Designing a nanobody against a DUF1127 domain-containing protein from Deinococcus

Target, the Deinococcus DUF1127 domain-containing protein: MTSRTRTDRLRLRNALWQQLRTTEPGAAGFEQTLARLADLTGWDRARILAGLGLTEPDLTTRSLPARRGG

Starting nanobody, numbered sequentially along its chain: EVQLLESGGGEVQPGGSLRLSCAASGFTIGDYDMSWYRQAPGKQREWVSIIMFGGLTNYAESVKGRFTISRDNAKNTLYLQMSSLRAEDTAVYYCARARDDGFFPHPSGIDYWGQGTLVTVKP

Predicted starting complex, target first:
Amino acid sequence: MTSRTRTDRLRLRNALWQQLRTTEPGAAGFEQTLARLADLTGWDRARILAGLGLTEPDLTTRSLPARRGG
Amino acid sequence: EVQLLESGGGEVQPGGSLRLSCAASGFTIGDYDMSWYRQAPGKQREWVSIIMFGGLTNYAESVKGRFTISRDNAKNTLYLQMSSLRAEDTAVYYCARARDDGFFPHPSGIDYWGQGTLVTVKP
């Protein structure tokens, strides 16, 4: 694997991860970013949410500007 | 040959601190996602922390605020600074190199494991 191609993929993955971590779960763009990360990595939605410390109920109960779930 | 050699484990009182080290050889540590996992007797191996390519970090909820992952690329060494240790932190701790497509925090995403270093937090 060429280091540039690999580096570009890892940088994109990291950018999507960081974007997801800083986006409120119910805010615009959260689901799109999650889907893009899943497509890039092959990680499923439930695992990505678990890595963020979130669950599906967290997404439905935290759609307003409220506290993050842990 | 890829090798990961952990050290720094030992016995400690509750509330104490330890720093684990993982000397890597056969690859450049800064080019990979690097993780710590742990395994208590009779339990499955569980993810503790990751430092990603580029330096982003993440932690299991059970250790967040108490553990800090870091690396020293000049020494090709991964670290885990542990503080406010509790009895439930007693485990063998493993240094791990993740595949680029590996999902943290799942151990199936790991291509190389160290042999482990034991941390015992006395009751």

None of these binders has been made or tested, so all structures and effects on binding are predictions.

1. Problem: What happens when the binder's CDR2 changes from T to E at position 57? Solution: Predicted binding is about the same, and the starting design remains the running best. T57 makes a backbone hydrogen bond with target R21, whereas E57 only grazes that arginine and forms no salt bridge despite its opposite charge.

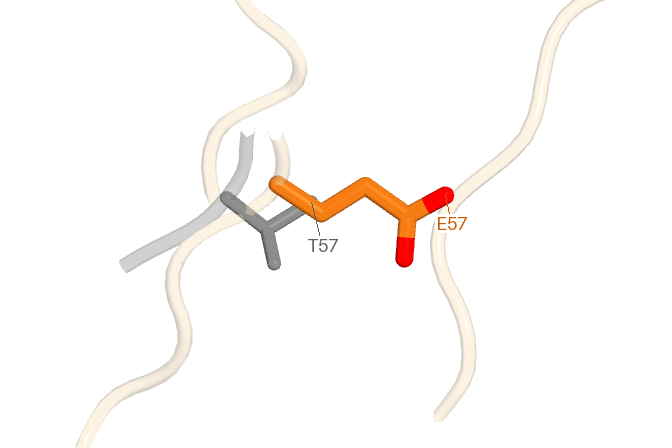
T to E at position 57, with the old side chain gray and the new one orange; target residues, blue in close-ups, are too distant to be drawn here. In every panel, a dashed line is a polar contact in that particular model; the text counts only contacts that most of the models share.

2. Problem: Does lengthening a CDR3 acid, D to E at position 101, matter? Solution: The modelled interface holds level, and D101 stays. E101 keeps the backbone hydrogen bond to target W43 and reaches target R9 for a salt bridge, but binder D100 loses touch with target L10. Gain and loss may cancel.

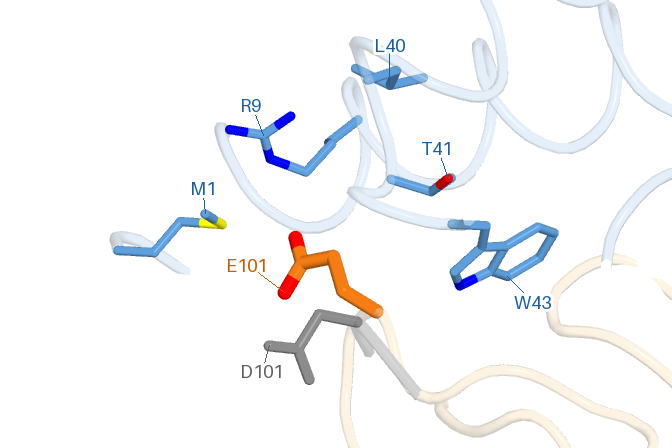
D to E at position 101, with target R9, L40, T41 and W43.

3. Problem: How does P to F at position 105 in CDR3 fare? Solution: The modelled interface improves, and this mutant becomes the running best. Proline has no lasting contact with the target, while phenylalanine rests against target W17 and G51. The added nonpolar contact probably outweighs binder D100's separation from target L10.

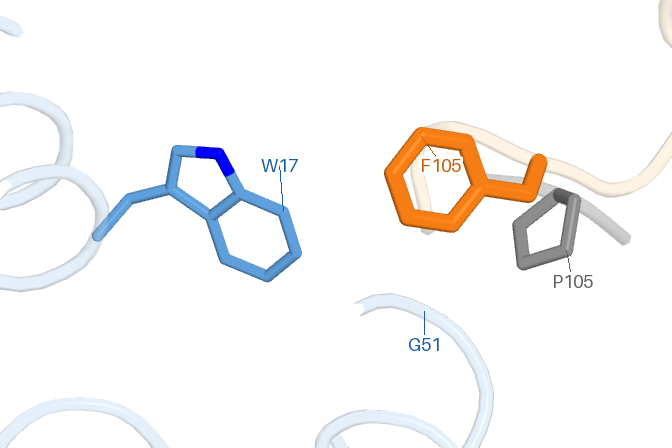
P to F at position 105, with target W17 and G51.

4. Problem: What follows from D to P at position 33 in CDR1? Solution: The mutation is predicted to weaken binding greatly and is dropped. D33 forms a salt bridge with target R13, and the mutant cannot be placed reliably on the target. Losing the charge is a likely cause, though proline may also distort the backbone.

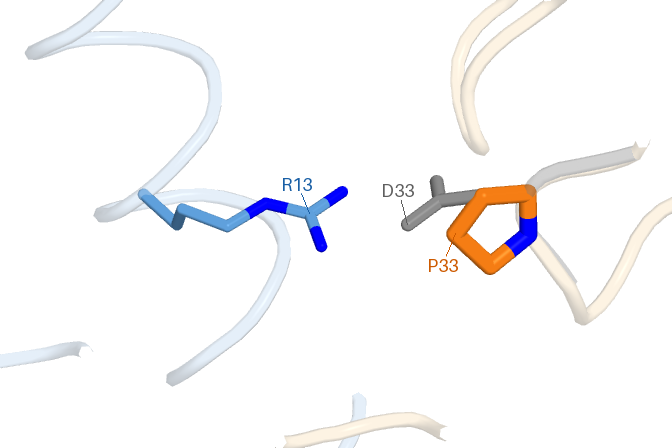
D to P at position 33, laid onto the earlier design's pose, with target R13.

5. Problem: What is the effect of removing a CDR3 charge with D to N at position 101? Solution: Predicted binding hardly moves, so the running best stands. N101 retains the backbone hydrogen bond to target W43 and touches target T41, while binder H106 meets target R47. D, E and N may perform alike because a backbone bond depends little on the side chain.

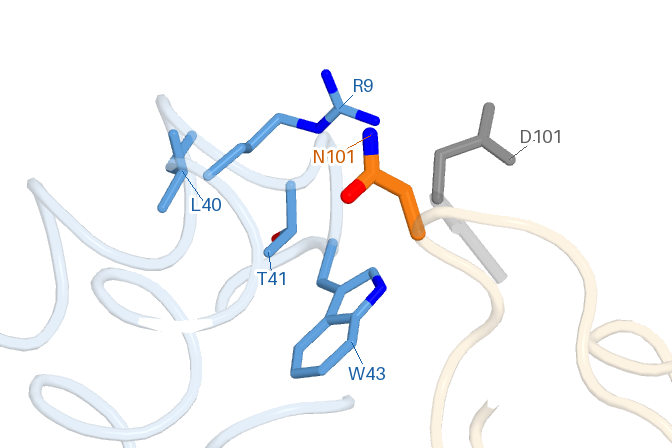
D to N at position 101, with target R9, L40, T41 and W43.

6. Problem: What does N to Y at position 58 in CDR2 do? Solution: It is predicted to strengthen binding, and Y58 joins F105 in the running best. N58, initially hydrogen-bonded to the backbone of target G51, by now only brushes that residue and target W17. Tyrosine lies against target W17 and R21 and hydrogen-bonds to W17 and Q18, while binder M52 gains contact with target N14. The larger, polar-tipped ring appears to fill space that asparagine leaves open.

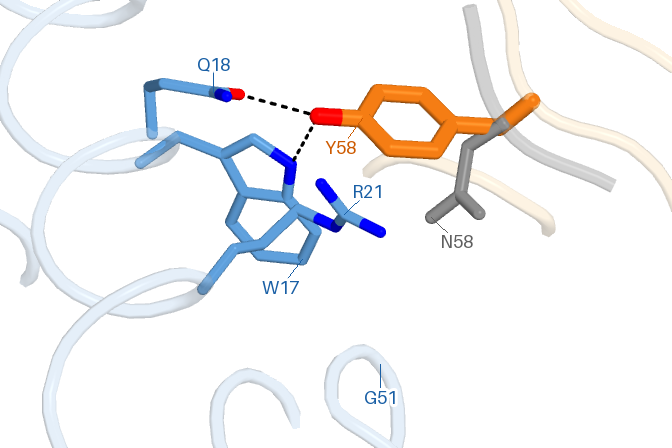
N to Y at position 58, with target W17, Q18, R21 and G51.

7. Problem: A CDR3 mutant combines F to P at position 104, F to P at position 105 and H to F at position 106. How does it compare? Solution: The modelled interface deteriorates sharply, and none of the mutations is kept. F104 sits against target R13, W17 and W43, whereas P104 finds no stable partner. P105 keeps target G51 but loses W17, and F106 reaches target A50 from a previously idle position. Binder F103 trades target R47 for W17 and L37, and binder Y58 loses its hydrogen bond to target Q18. Adjacent prolines plausibly strip aromatic surface and reshape the loop, but no single mutation can be blamed.

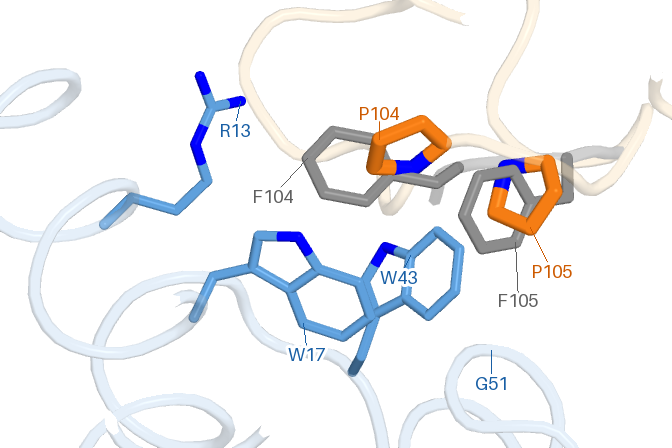
F to P at positions 104 and 105, with target R13, W17, W43 and G51.

8. Problem: What if CDR3 gains just a hydroxyl, through F to Y at position 104? Solution: Binding is predicted to weaken greatly, so F104 stays. Tyrosine still lies against target W17 and W43 and adds a hydrogen bond to W17, but it loses target R13. The hydroxyl may fit poorly in this setting, although the contacts do not explain so large a drop.

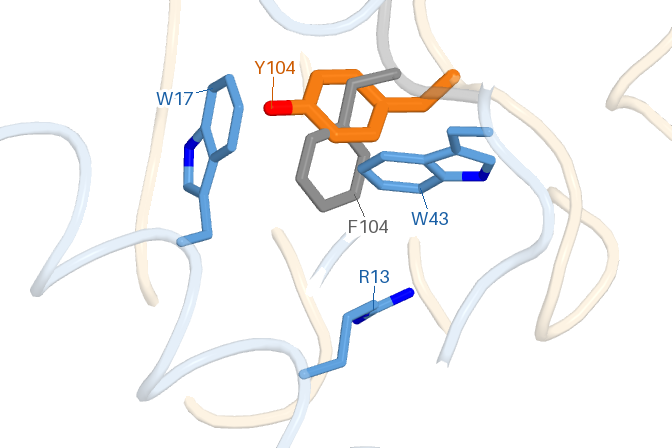
F to Y at position 104, with target R13, W17 and W43.

9. Problem: How does CDR3 respond to F to Y at position 104, H to F at position 106 and S to D at position 108 together? Solution: The modelled interface improves, and all three enter the running best. Y104 leaves target R13 and W43, instead touching and hydrogen-bonding to W17 and the backbone of G70. Where H106 and S108 offer little contact, F106 leans on target R47 and D108 forms a salt bridge with it. Binder M52 and F103 also gain contact with target W17. Against this, binder Y32 parts from target R6, binder M52 parts from target N14, binder Y58 loses its hydrogen bond to target W17, and binder K64 nears the similarly charged target R21. Since Y104 alone is unfavorable, the benefit presumably depends on its companions, perhaps through their hold on target R47.

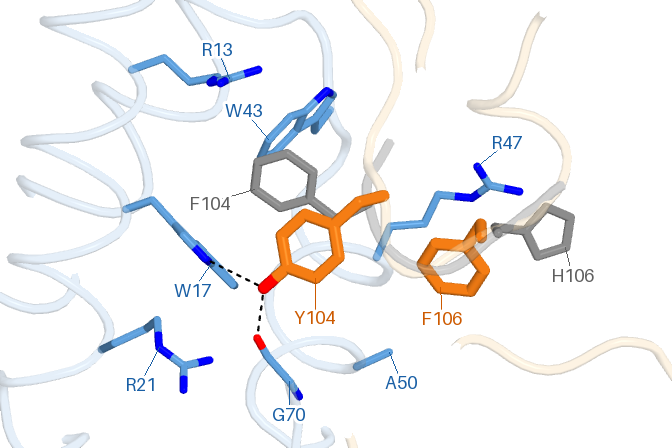
F to Y at position 104 and H to F at position 106, with target R13, W17, W43, R47 and G70.

10. Problem: What comes of F to R at position 103 in CDR3? Solution: Predicted binding weakens severely, leaving the running best as it is. F103 nestles among target W17, W43, R47, I48 and G51, and the arginine mutant has no dependable bound position. A positive charge probably suits neither this largely nonpolar patch nor its R47.

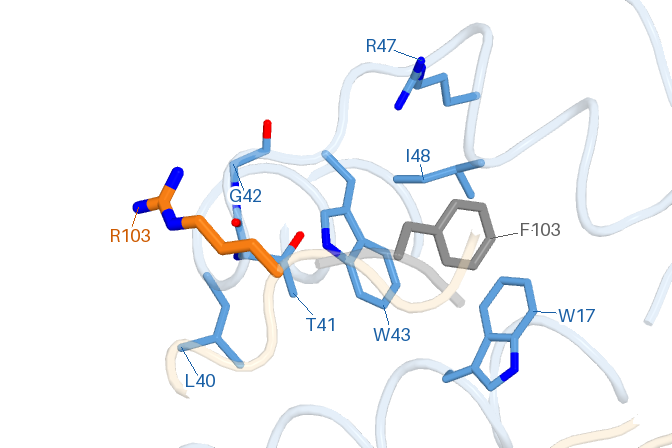
F to R at position 103, laid onto the earlier design's pose, with target W17, W43, R47 and I48.

11. Problem: How does Y to P at position 104 in CDR3 compare? Solution: The modelled interface deteriorates, and Y104 is retained. Proline touches target W43 but gives up tyrosine's ring contacts and hydrogen bonds with target W17 and G70. Binder F105 shifts from target A50 and G51 to W17, and the binder's framework W47 loses target G70. This suggests that tyrosine also helps position the residues around it.

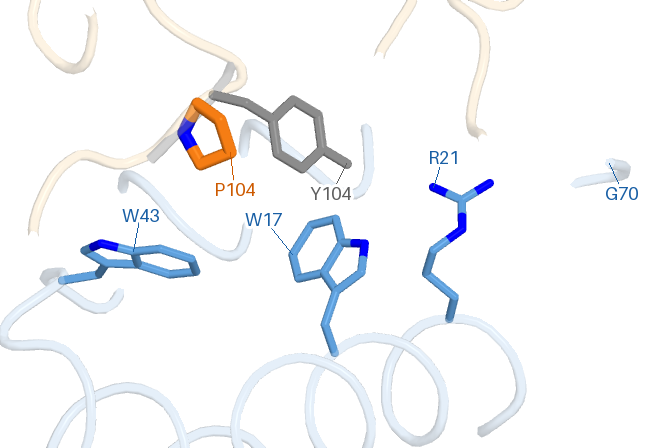
Y to P at position 104, with target W17, R21, W43 and G70.

12. Problem: What results from D to W at position 33, Y to M at position 58 and F to D at position 106, one in each CDR? Solution: The set is predicted to weaken binding greatly and is discarded. No trustworthy complex emerges, so the new contacts are unknown. The mutations remove the acid paired with target R13, a ring against target W17 and R21, and a ring against target R47. Any of these losses could contribute.

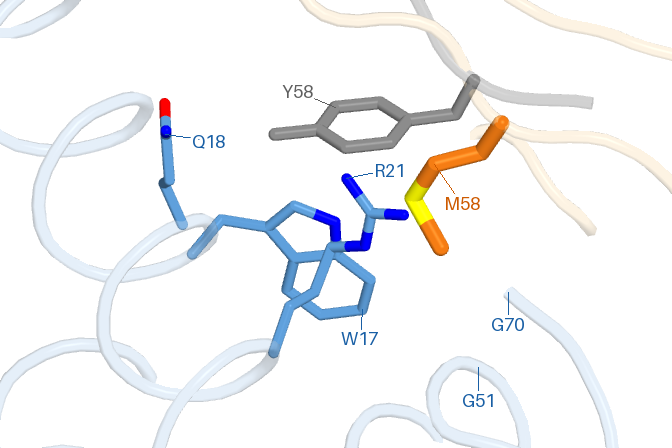
Y to M at position 58, with target W17, Q18, R21, G51 and G70.

13. Problem: What about D to M at position 33 in CDR1, with G to D at position 102 and Y to I at position 104 in CDR3? Solution: The modelled interface deteriorates severely, and the running best is unchanged. The mutant's placement is uncertain. Methionine cannot form the salt bridge to target R13, isoleucine lacks tyrosine's hydrogen-bonding group for target W17 and G70, and aspartate adds charge where glycine only skims target W43. Loss of binder D33 is a recurring suspect, but is not isolated here.

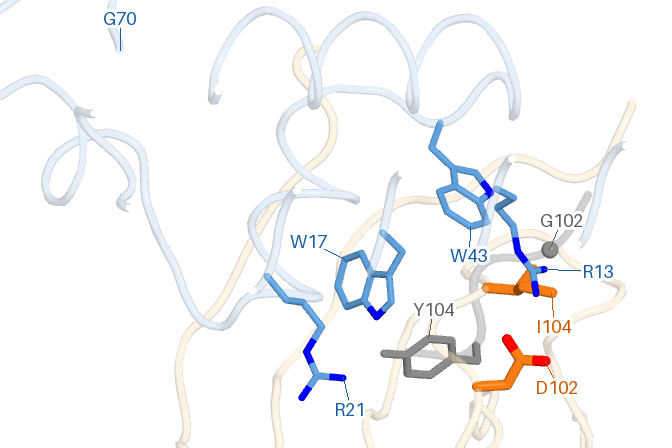
Y to I at position 104 and G to D at position 102, with target R13, W17, W43 and G70.

14. Problem: What does F to L at position 105 in CDR3 change? Solution: The modelled interface is about as good as before, and F105 stays. Phenylalanine now covers target A50 and G51, while leucine keeps only G51. Binder M52 loses target W17 and binder F103 loses target G51, at little apparent cost. A sizeable nonpolar side chain seems sufficient here.

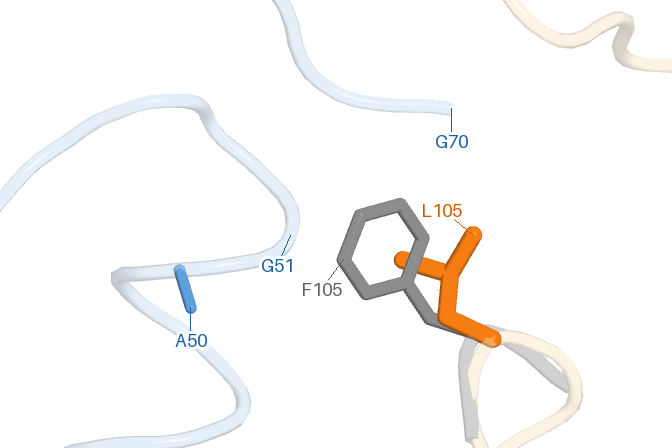
F to L at position 105, with target A50, G51 and G70.

15. Problem: How does a larger CDR2 ring, Y to W at position 58, perform? Solution: It is predicted to weaken binding, so Y58 remains. Both rings lie against target W17 and R21, but with tryptophan, binder Y104 loses its hydrogen bond to the backbone of target G70. The extra bulk may disturb that nearby arrangement.

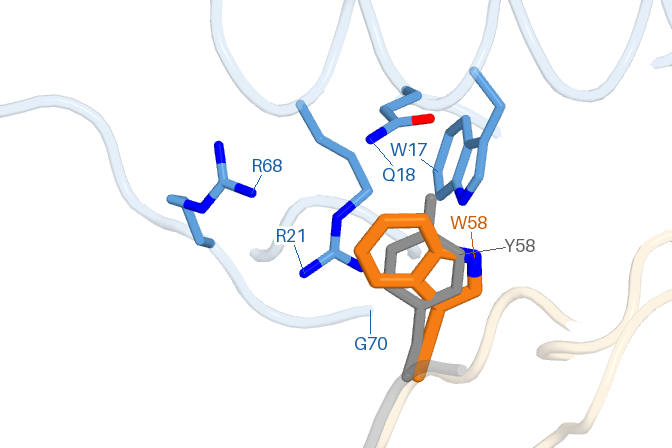
Y to W at position 58, with target W17, Q18, R21, R68 and G70.

16. Problem: What is the result of D to E at position 31 in CDR1? Solution: Predicted binding is essentially unchanged, and D31 is kept. Either acid makes a backbone hydrogen bond with target R6, which probably explains why side-chain length matters little.

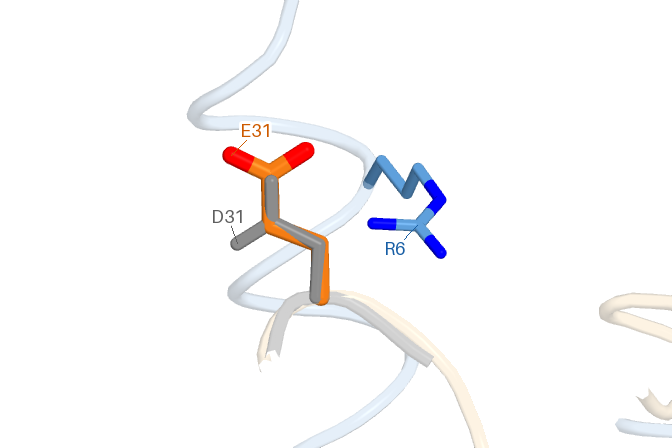
D to E at position 31, with target R6.

17. Problem: What happens with F to Y at position 103 in CDR3? Solution: The modelled interface deteriorates drastically, and F103 stays. Phenylalanine fits among target W17, W43, R47, I48 and G51, whereas the tyrosine mutant yields no reliable bound arrangement. The pocket may lack room or a hydrogen-bond partner for the hydroxyl, consistent with its intolerance of the longer, polar arginine.

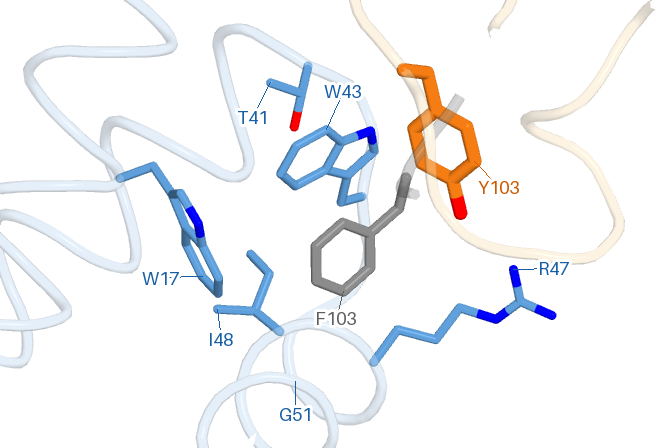
F to Y at position 103, laid onto the earlier design's pose, with target W17, W43, R47, I48 and G51.

The best design overall is mutant 9, predicted to bind far more strongly than the start. It carries N to Y at position 58, F to Y at position 104, P to F at position 105, H to F at position 106 and S to D at position 108.

Final sequence: EVQLLESGGGEVQPGGSLRLSCAASGFTIGDYDMSWYRQAPGKQREWVSIIMFGGLTYYAESVKGRFTISRDNAKNTLYLQMSSLRAEDTAVYYCARARDDGFYFFPDGIDYWGQGTLVTVKP

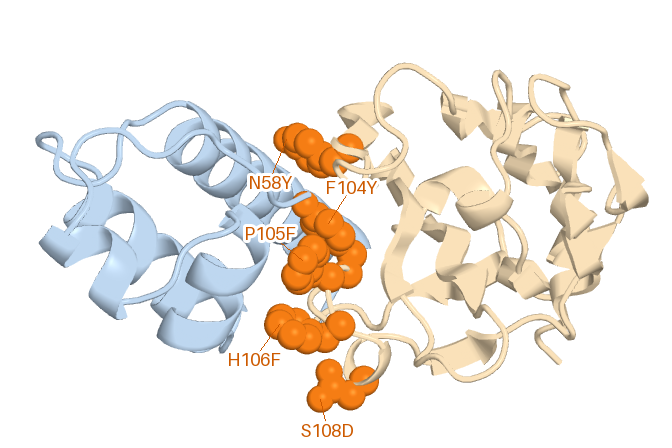
The whole final complex, with the target pale blue, the binder pale orange and the side chains that differ from the start as orange spheres.

Against this target, the predictions favor a binder that covers the surface around target W17, W43 and G51 with nonpolar side chains and meets the flanking arginines with acids. The apparent anchors are binder F103, a plain aromatic ring in a largely nonpolar pocket, and binder D33, paired with target R13. Binder F53 against target T7 and L10, and binder D100 paired with target R6, also carry the interface, though neither is varied.

On the binder, the predictions prefer tyrosine to asparagine or tryptophan at 58, and a large nonpolar residue such as phenylalanine or leucine at 105. Position 104 favors an aromatic ring, with tyrosine coming out ahead only alongside F106 and D108, which engage target R47. Positions 31, 57 and 101 tolerate the polar replacements tried. The changes to avoid are removing the acid at 33, adding charge or a hydroxyl at 103, and placing proline at 104.